# Designing a minibinder against a dienelactone hydrolase family protein

The target is a dienelactone hydrolase family protein from Flavobacterium, and the sequence shown may be one domain of it. Its site consists of largely hydrophobic strands flanked by helices.

Target sequence: MKNSALLLFATLLFSNGINAQLKAVKYKDGSQALNGLFVKSLKKSTQNPGILLIPAWLGIDKASKDIAENLSKLGYNVFIADIYGEGNYPANTAEAGKQSGYYKSNYEIYQKRINAALQELIKSGANADNIVAIGYC

The starting binder has 65 residues and meets the site with two strands and two helices.

Starting sequence: MIKIEAIKLLDKNIPFFDFFKDFVEKVKDIEKLKKVVELLYEYRKKPISEENLEELKRKIEEILK

Here is the predicted structure of the unmutated complex.
């Protein structure tokens, strides 16, 4: 019974040490305050690959966080972009539709917002020549 | 059905691969996610063309079956 108790304790410590940790990153696009998330690769690499995640129309959510954590386990540095920013987060699907439609009709603004997140990913250590952006909307 | 669109972001040769429907559910399998991302990295330096995107789409659909 001692070995079973020790094994359970070791399993709990190991589980706590495995999980990727999303770090809040405050940044801006012009005067718009933005709240992104960064997770560092769990694998050492001199190539420093990076993935820029562009969230779906509801913004940063559990799905985007789960994907980012798994990508970190796979060896990627990941930044989750904040498209909407402080004061503009939708409270429901109707507001999300309006916000999504705004950026689809104002693509230059959308690209500026994505570029702000891209710069934060690079500042956080991703190699600019080794980045892919992924959306799922 | 996986729909993939791709563009080059900004003034960089950084591709933006935009997926639709079911991507999130299908890449909960981390081995499938790994294979998809490895393909995106392979295709990141290729020209964005109908032929390249169709080839990429077929390969991703096979992974995500």
């Amino acid at each position: 019974m001692k070995n079973s108790a020790l094994l359970l304790f070791a399993t709990l410590l190991f589980s706590n040490g495995i999980n990727a940790q999303l770090k809040a990153v405050k940044y801006k696009d012009g005067s718009q305050a933005l709240n992104g998330l960064f997770v560092k690769s769990l694998k050492k690499s001199t190539q420093n690959p990076g993935i820029l995640l562009i969230p779906a129309w509801l913004g940063i959510d559990k799905a985007s966080k789960d994907i980012a954590e798994n990508l970190s386990k796979l060896g990627y540095n990941v930044f989750i972009a904040d498209i909407y920013g402080e004061g503009n987060y939708p409270a429901n699907t109707a507001e999300a539709g309006k916000q999504s439609g705004y950026y689809k009709s104002n693509y230059e603004i959308y690209q500026k917002r994505i570029n702000a997140a891209l710069q934060e990913l690079i500042k956080s250590g991703a190699n600019a020549d080794n980045i892919v952006a992924i959306g799922y909307c | 059905m996986i729909k993939i669109e791709a563009i080059k972001l900004l003034d960089k040769n950084i591709p933006f691969f935009d997926f639709f429907k079911d991507f999130v559910e299908k890449v909960k399998d981390i081995e499938k996610l790994k294979k998809v991302v490895e393909l995106l990295y392979e295709y990141r330096k290729k020209p964005i063309s109908e032929e390249n995107l169709e080839e990429l789409k077929r390969k991703i659909e096979e992974i995500l079956k």

All structures and effects on binding are computed estimates that have not been tested by experiment. Each variant is made from the running best, initially the starting design, and its replacements are carried forward only if it ranks higher. Replacements always refer to binder residues.

## 1. F19W/F23H

Problem: F19 in the binder's second strand and F23 in its first helix both rest against target I134 and Y136. What does F19W/F23H do?

Solution: It is predicted to impair binding greatly. The binder shifts, and neither new residue keeps a steady contact. A larger ring beside a more polar one may fit this patch poorly, though their effects cannot be separated.

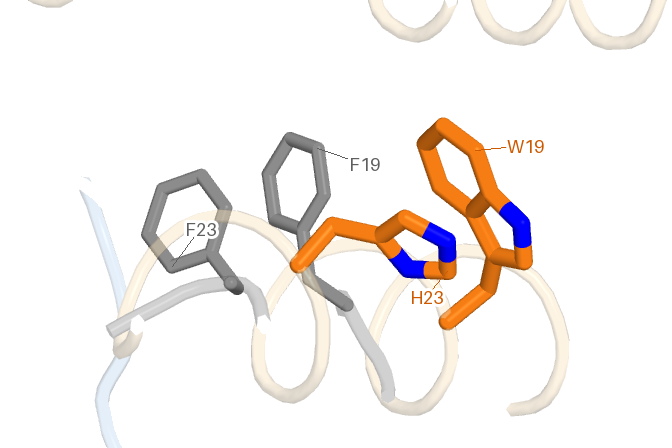
F19W/F23H with the old binder laid onto the new pose, old side chains gray and new ones orange; target residues, otherwise blue, are too distant to draw. Throughout, dashed lines are the polar contacts of just the one model drawn; the text goes by what most predictions agree on, which may be fewer bonds.

## 2. F19H

Problem: Besides touching target I134 and Y136, binder F19 forms backbone hydrogen bonds with target G135 and C137. How does F19H fare?

Solution: The prediction is essentially unchanged. H19 keeps only the backbone bond to G135, suggesting that the phenylalanine's packing is dispensable in this design.

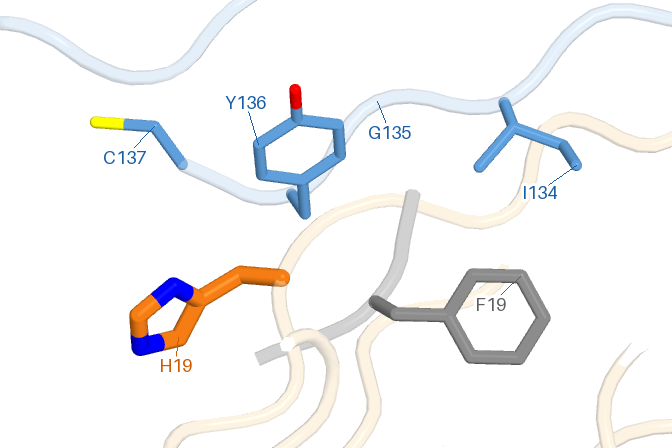
F19H beside target I134, G135, Y136 and C137.

## 3. V37Y

Problem: V37, in the binder's second helix, sits against target I51 and Y76. What follows from V37Y?

Solution: The variant is far less likely to bind, by the model, and cannot be placed reliably on the target. Tyrosine is probably too large for the space valine fills.

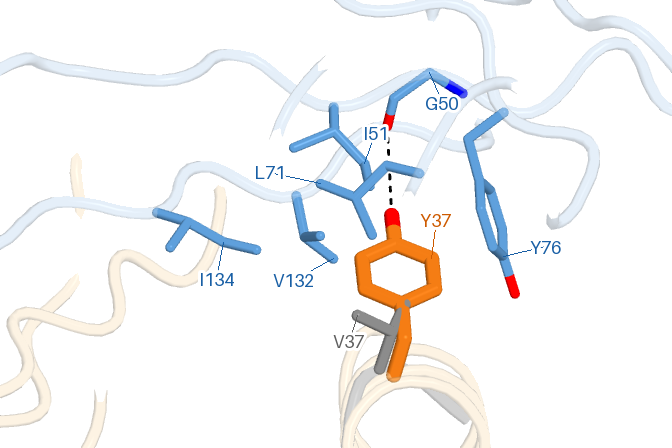
V37Y among target I51, L71, Y76, V132 and I134.

## 4. L9H

Problem: L9, in the binder's first strand, touches target I114. What is the effect of L9H?

Solution: The predicted effect is neutral. H9 has no lasting contact and binder L10 leaves target Q111, so these contacts probably contribute little.

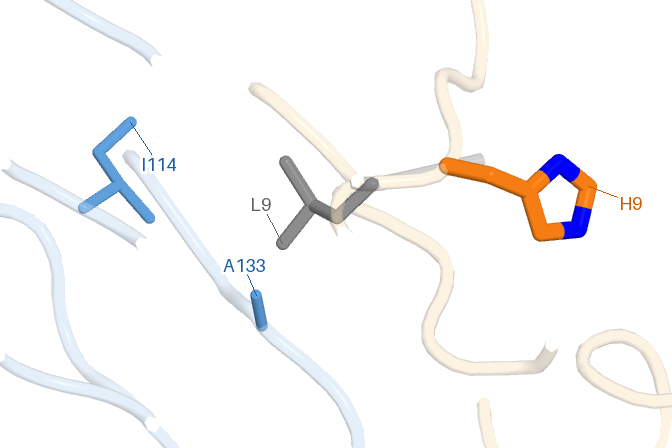
L9H near target I114 and A133.

## 5. I14T/K34I

Problem: I14 in the binder's second strand meets target L118, I131 and V132, while K34 in its second helix lies against target L74. How does I14T/K34I compare?

Solution: It is far inferior by the score, with no dependable bound arrangement. Threonine may be too small and polar for the hydrophobic patch, or branched isoleucine may suit the helix less well than lysine.

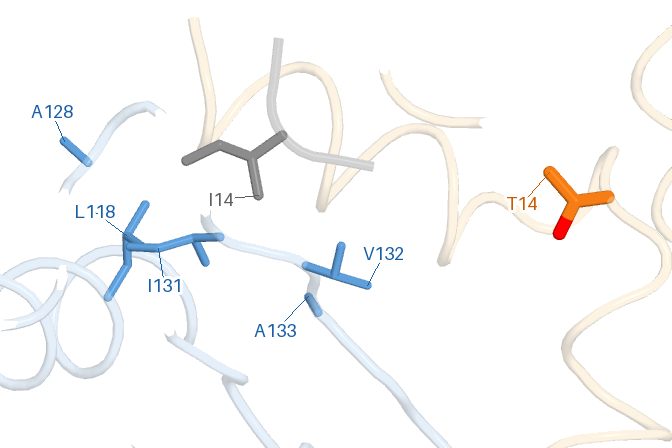
I14T laid onto the earlier pose, near target L118, I131 and V132.

## 6. L9Y/F19H

Problem: Binder L9 contacts target I114, and binder F19 contacts target I134 and Y136. What happens with L9Y/F19H?

Solution: The predicted effect is strongly negative. The binder moves, Y9 finds no steady partner and H19 only grazes Y136. Since F19H alone is neutral, the cause is probably tyrosine's bulk or the combination.

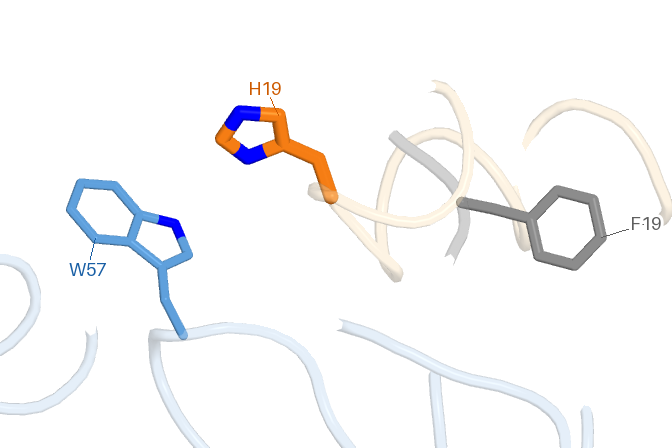
F19H near target W57, with the old binder laid onto the new pose.

## 7. F16V

Problem: F16, in the binder's second strand, covers target I54, A133, I134 and G135. What does F16V change?

Solution: Predicted binding stays about level. V16 still reaches I54 and A133, so a smaller hydrophobic residue well suited to strands appears sufficient.

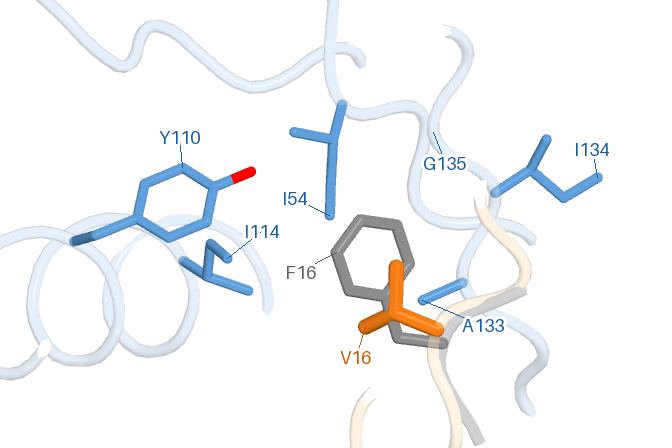
F16V with target I54, A133, I134 and G135.

## 8. I14N/L40I

Problem: Binder I14 lies against target L118, I131 and V132, and L40 in the binder's second helix meets target I134. How does I14N/L40I fare?

Solution: It is predicted to destabilize the complex severely, and no reliable placement emerges. Polar asparagine plausibly mismatches its nonpolar surroundings, although altered branching at position 40 could also matter.

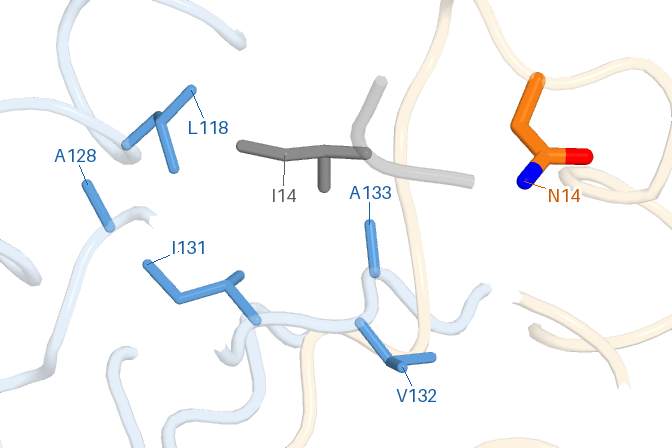
I14N laid onto the earlier pose, beside target L118, I131 and V132.

## 9. I30L

Problem: I30, early in the binder's second helix, touches N70, K73 and L74 on a target helix. What does I30L do?

Solution: The two designs are comparable by the score. L30 retains N70 and L74, probably because it matches isoleucine in size and hydrophobicity.

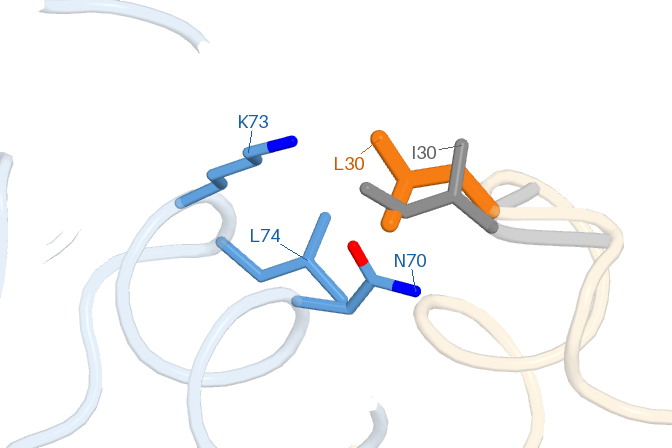
I30L against target N70, K73 and L74.

## 10. I14H

Problem: Binder I14 occupies the patch formed by target L118, I131 and V132. What comes of I14H alone?

Solution: It is predicted to impair binding. H14 holds no steady contact, and binder P15 loses its backbone bond to target A133. A polar ring seems to anchor this end of the strand less well than isoleucine.

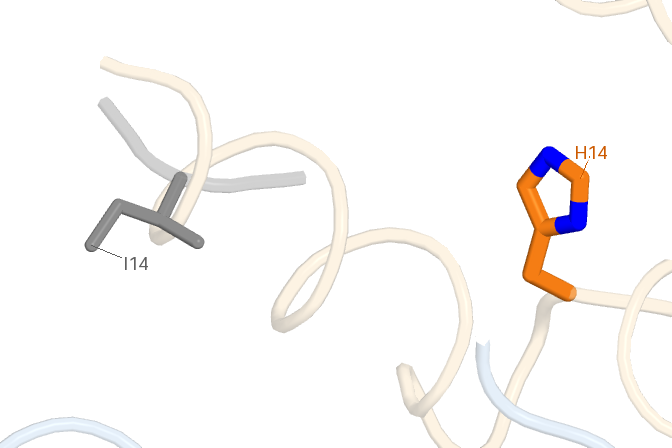
I14H with the old binder laid onto the new pose and no target residue near enough to draw.

## 11. D18S/Y41I

Problem: D18 in the binder's second strand hydrogen-bonds to the backbone of target C137. Y41 in its second helix touches target P49, I51, Y76, N130 and V132, and bonds to the G50 and N130 backbones. What is the effect of D18S/Y41I?

Solution: The predicted effect is positive, and this variant becomes the running best. S18 brushes target G135 and I41 rests on V132. Binder V37 gains target L71, while binder R44 reaches target D129 and bonds to the A128 backbone. Removing the bulky tyrosine may let the helix settle better, but neither replacement is tested alone.

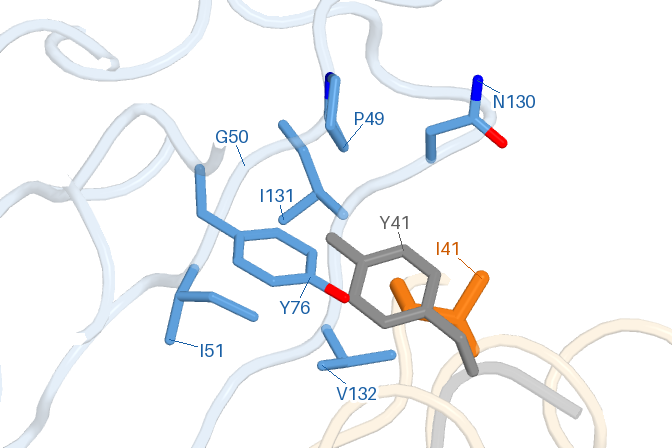
Y41I among target P49, I51, Y76, N130 and V132.

## 12. P15V/F17W

Problem: In the binder's second strand, P15 and F17 both touch target V132 and form backbone bonds with A133, and F17 also bonds to target G135. How does P15V/F17W compare?

Solution: It is inferior to the running best by the score. Both new residues merely skim the target, and binder F19 loses its bond to G135. One or both replacements probably disturb the pairing of the strands.

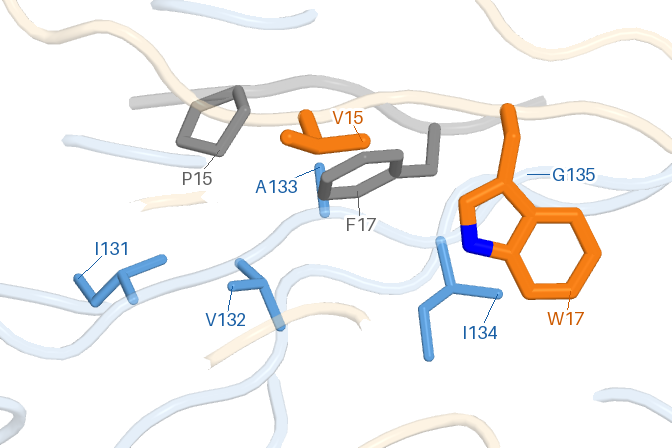
P15V/F17W along target I131 to G135.

## 13. F16Q

Problem: Binder F16 now contacts target I54, Y110, I114 and A133 to G135. What happens with F16Q?

Solution: Binding becomes much less likely, by the model. Q16 makes no lasting contact, and binder P15 loses its bond to A133. Given the earlier tolerance of valine, polarity is a likelier cause than loss of the ring.

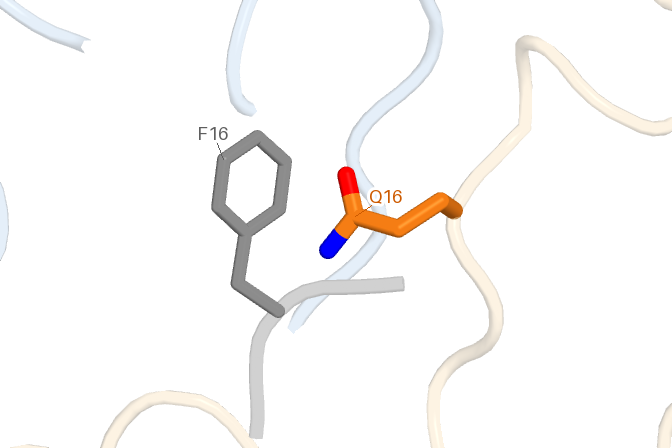
F16Q with the old binder laid onto the new pose and no target residue within drawing range.

## 14. L33M

Problem: L33, in the binder's second helix, nestles against target L71 and L74. What follows from L33M?

Solution: The predicted effect is sharply negative. M33 keeps only L71, binder V37 loses that same residue, and binder F23 leaves target I134 and Y136. Leucine's branched shape may seat both helices in a way that flexible methionine does not.

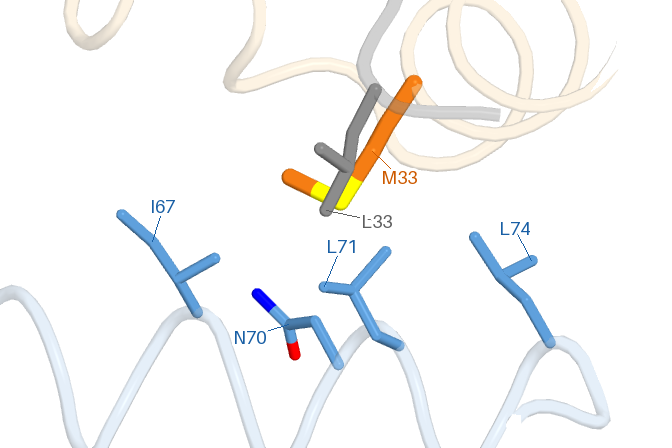
L33M beside target I67, N70, L71 and L74.

## 15. K12I

Problem: K12, in the binder's second strand, leans on target I122. What does K12I do?

Solution: It is predicted to improve binding and joins D18S/Y41I in the running best. I12 itself has no steady target contact. Binder K8 gains a backbone hydrogen bond to target Q111, and binder L10 and F17 reach target L118 and I134, respectively. Meanwhile, binder I14 loses L118 and I131, and binder P15 its bond to A133. The benefit may be indirect, perhaps through isoleucine's preference for strands, but the contacts do not settle it.

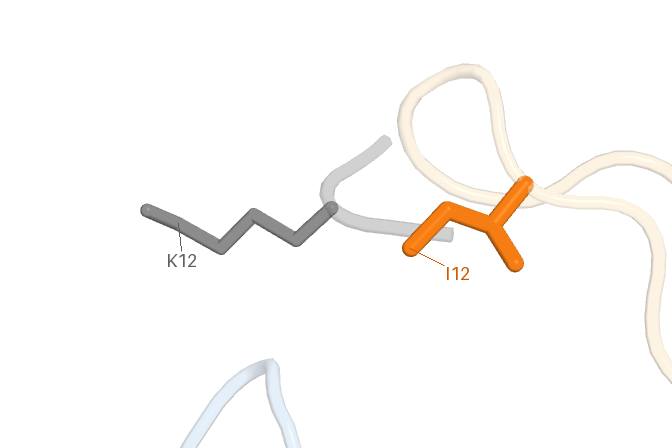
K12I with the old binder laid onto the new pose and no target residue close enough to show.

## 16. L9V/I41E

Problem: Binder L9 now touches target L118, and binder I41 touches target Y76. How does L9V/I41E fare?

Solution: The pair is predicted to destabilize the complex greatly. V9 keeps L118 and E41 adds a hydrogen bond to Y76, but binder K8 loses its bond to target Q111. Placing a charge by a hydrophobic surface may cost more than the new bond returns, though L9V could share the blame.

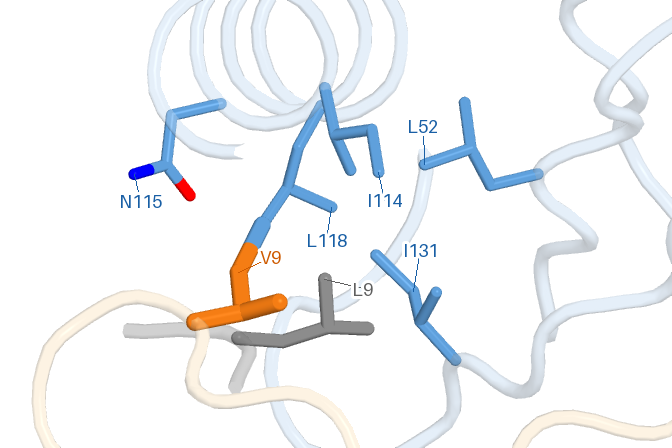
L9V near target L52, I114, N115, L118 and I131.

## 17. I30F

Problem: Binder I30 lies along target N70, K73 and L74. What is the effect of I30F?

Solution: By the score, the variant is far inferior. F30 keeps N70 and L74, but binder K28 leaves target D66 and binder F19 loses packing against target I67 and G135. Since leucine is tolerated earlier, the ring's bulk probably displaces nearby parts of the binder.

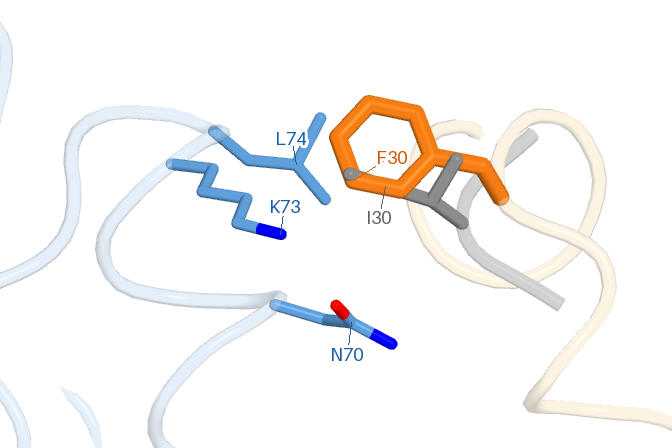
I30F against target N70, K73 and L74.

## 18. S18M/K34W

Problem: Binder S18 sits by target G135, and binder K34 by target L74. What comes of S18M/K34W?

Solution: It is predicted to impair binding severely, leaving no trustworthy bound structure. Both side chains grow, and either could crowd the interface.

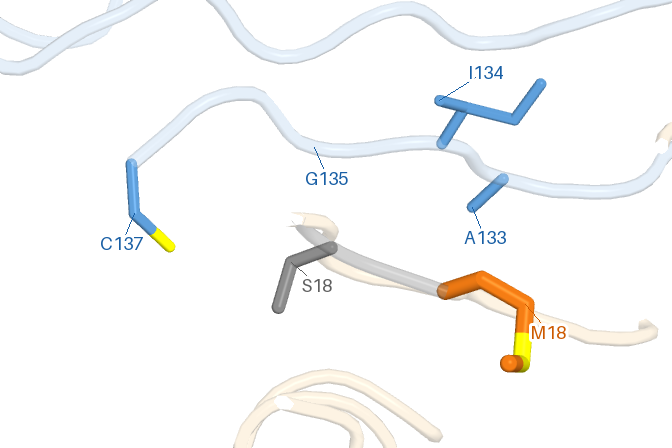
S18M laid onto the earlier pose, near target A133, I134, G135 and C137.

## 19. F16K

Problem: Binder F16 rests on target I54 and A133 to G135. How does F16K compare?

Solution: The variant is far less likely to bind, by the model, and its position on the target is uncertain. Lysine would probably bury an unpaired charge, consistent with the contrast between valine and glutamine here.

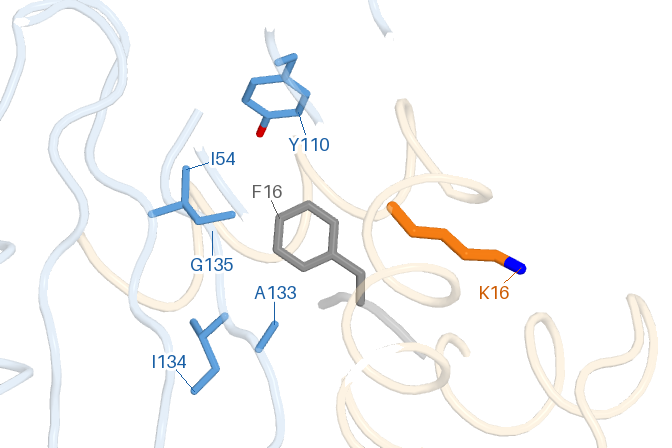
F16K laid onto the earlier pose, among target I54, Y110 and A133 to G135.

## The overall best design

The best design carries K12I/D18S/Y41I. It is superior to the start by the score, and its interface is predicted with confidence.

Final sequence: MIKIEAIKLLDINIPFFSFFKDFVEKVKDIEKLKKVVELLIEYRKKPISEENLEELKRKIEEILK

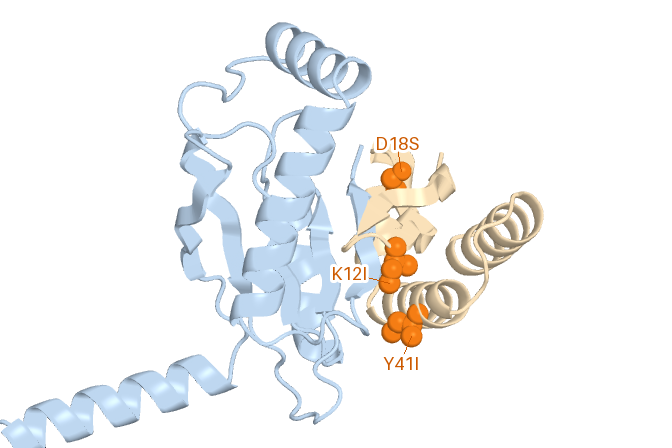
The whole final complex, with the target pale blue, the binder pale orange and side chains that differ from the start as orange spheres.

## What does this target want from a binder?

The predictions favor a binder strand paired with the target's strand, with backbone bonds from binder F17 and F19 to target G135 and from F19 to C137. Along it, they favor hydrophobic side chains: isoleucine at position 14, by target V132, and phenylalanine or valine at 16, by target I54 and A133. Histidine is tolerated singly at 9 or 19 in the starting design.

On the binder's second helix, they favor aliphatic residues of modest size facing target I51, L71, L74 and Y76: isoleucine or leucine at 30, leucine at 33 and valine at 37. Isoleucine at 41 is favored together with serine at 18, and isoleucine at 12 appears to help indirectly.

The predictions argue against polar residues at 14, polar or charged ones at 16, aromatic rings at 30 and 37, and methionine at 33. Glutamate at 41 and tryptophan at 17, 19 or 34 also look unfavorable, though each appears only alongside another replacement.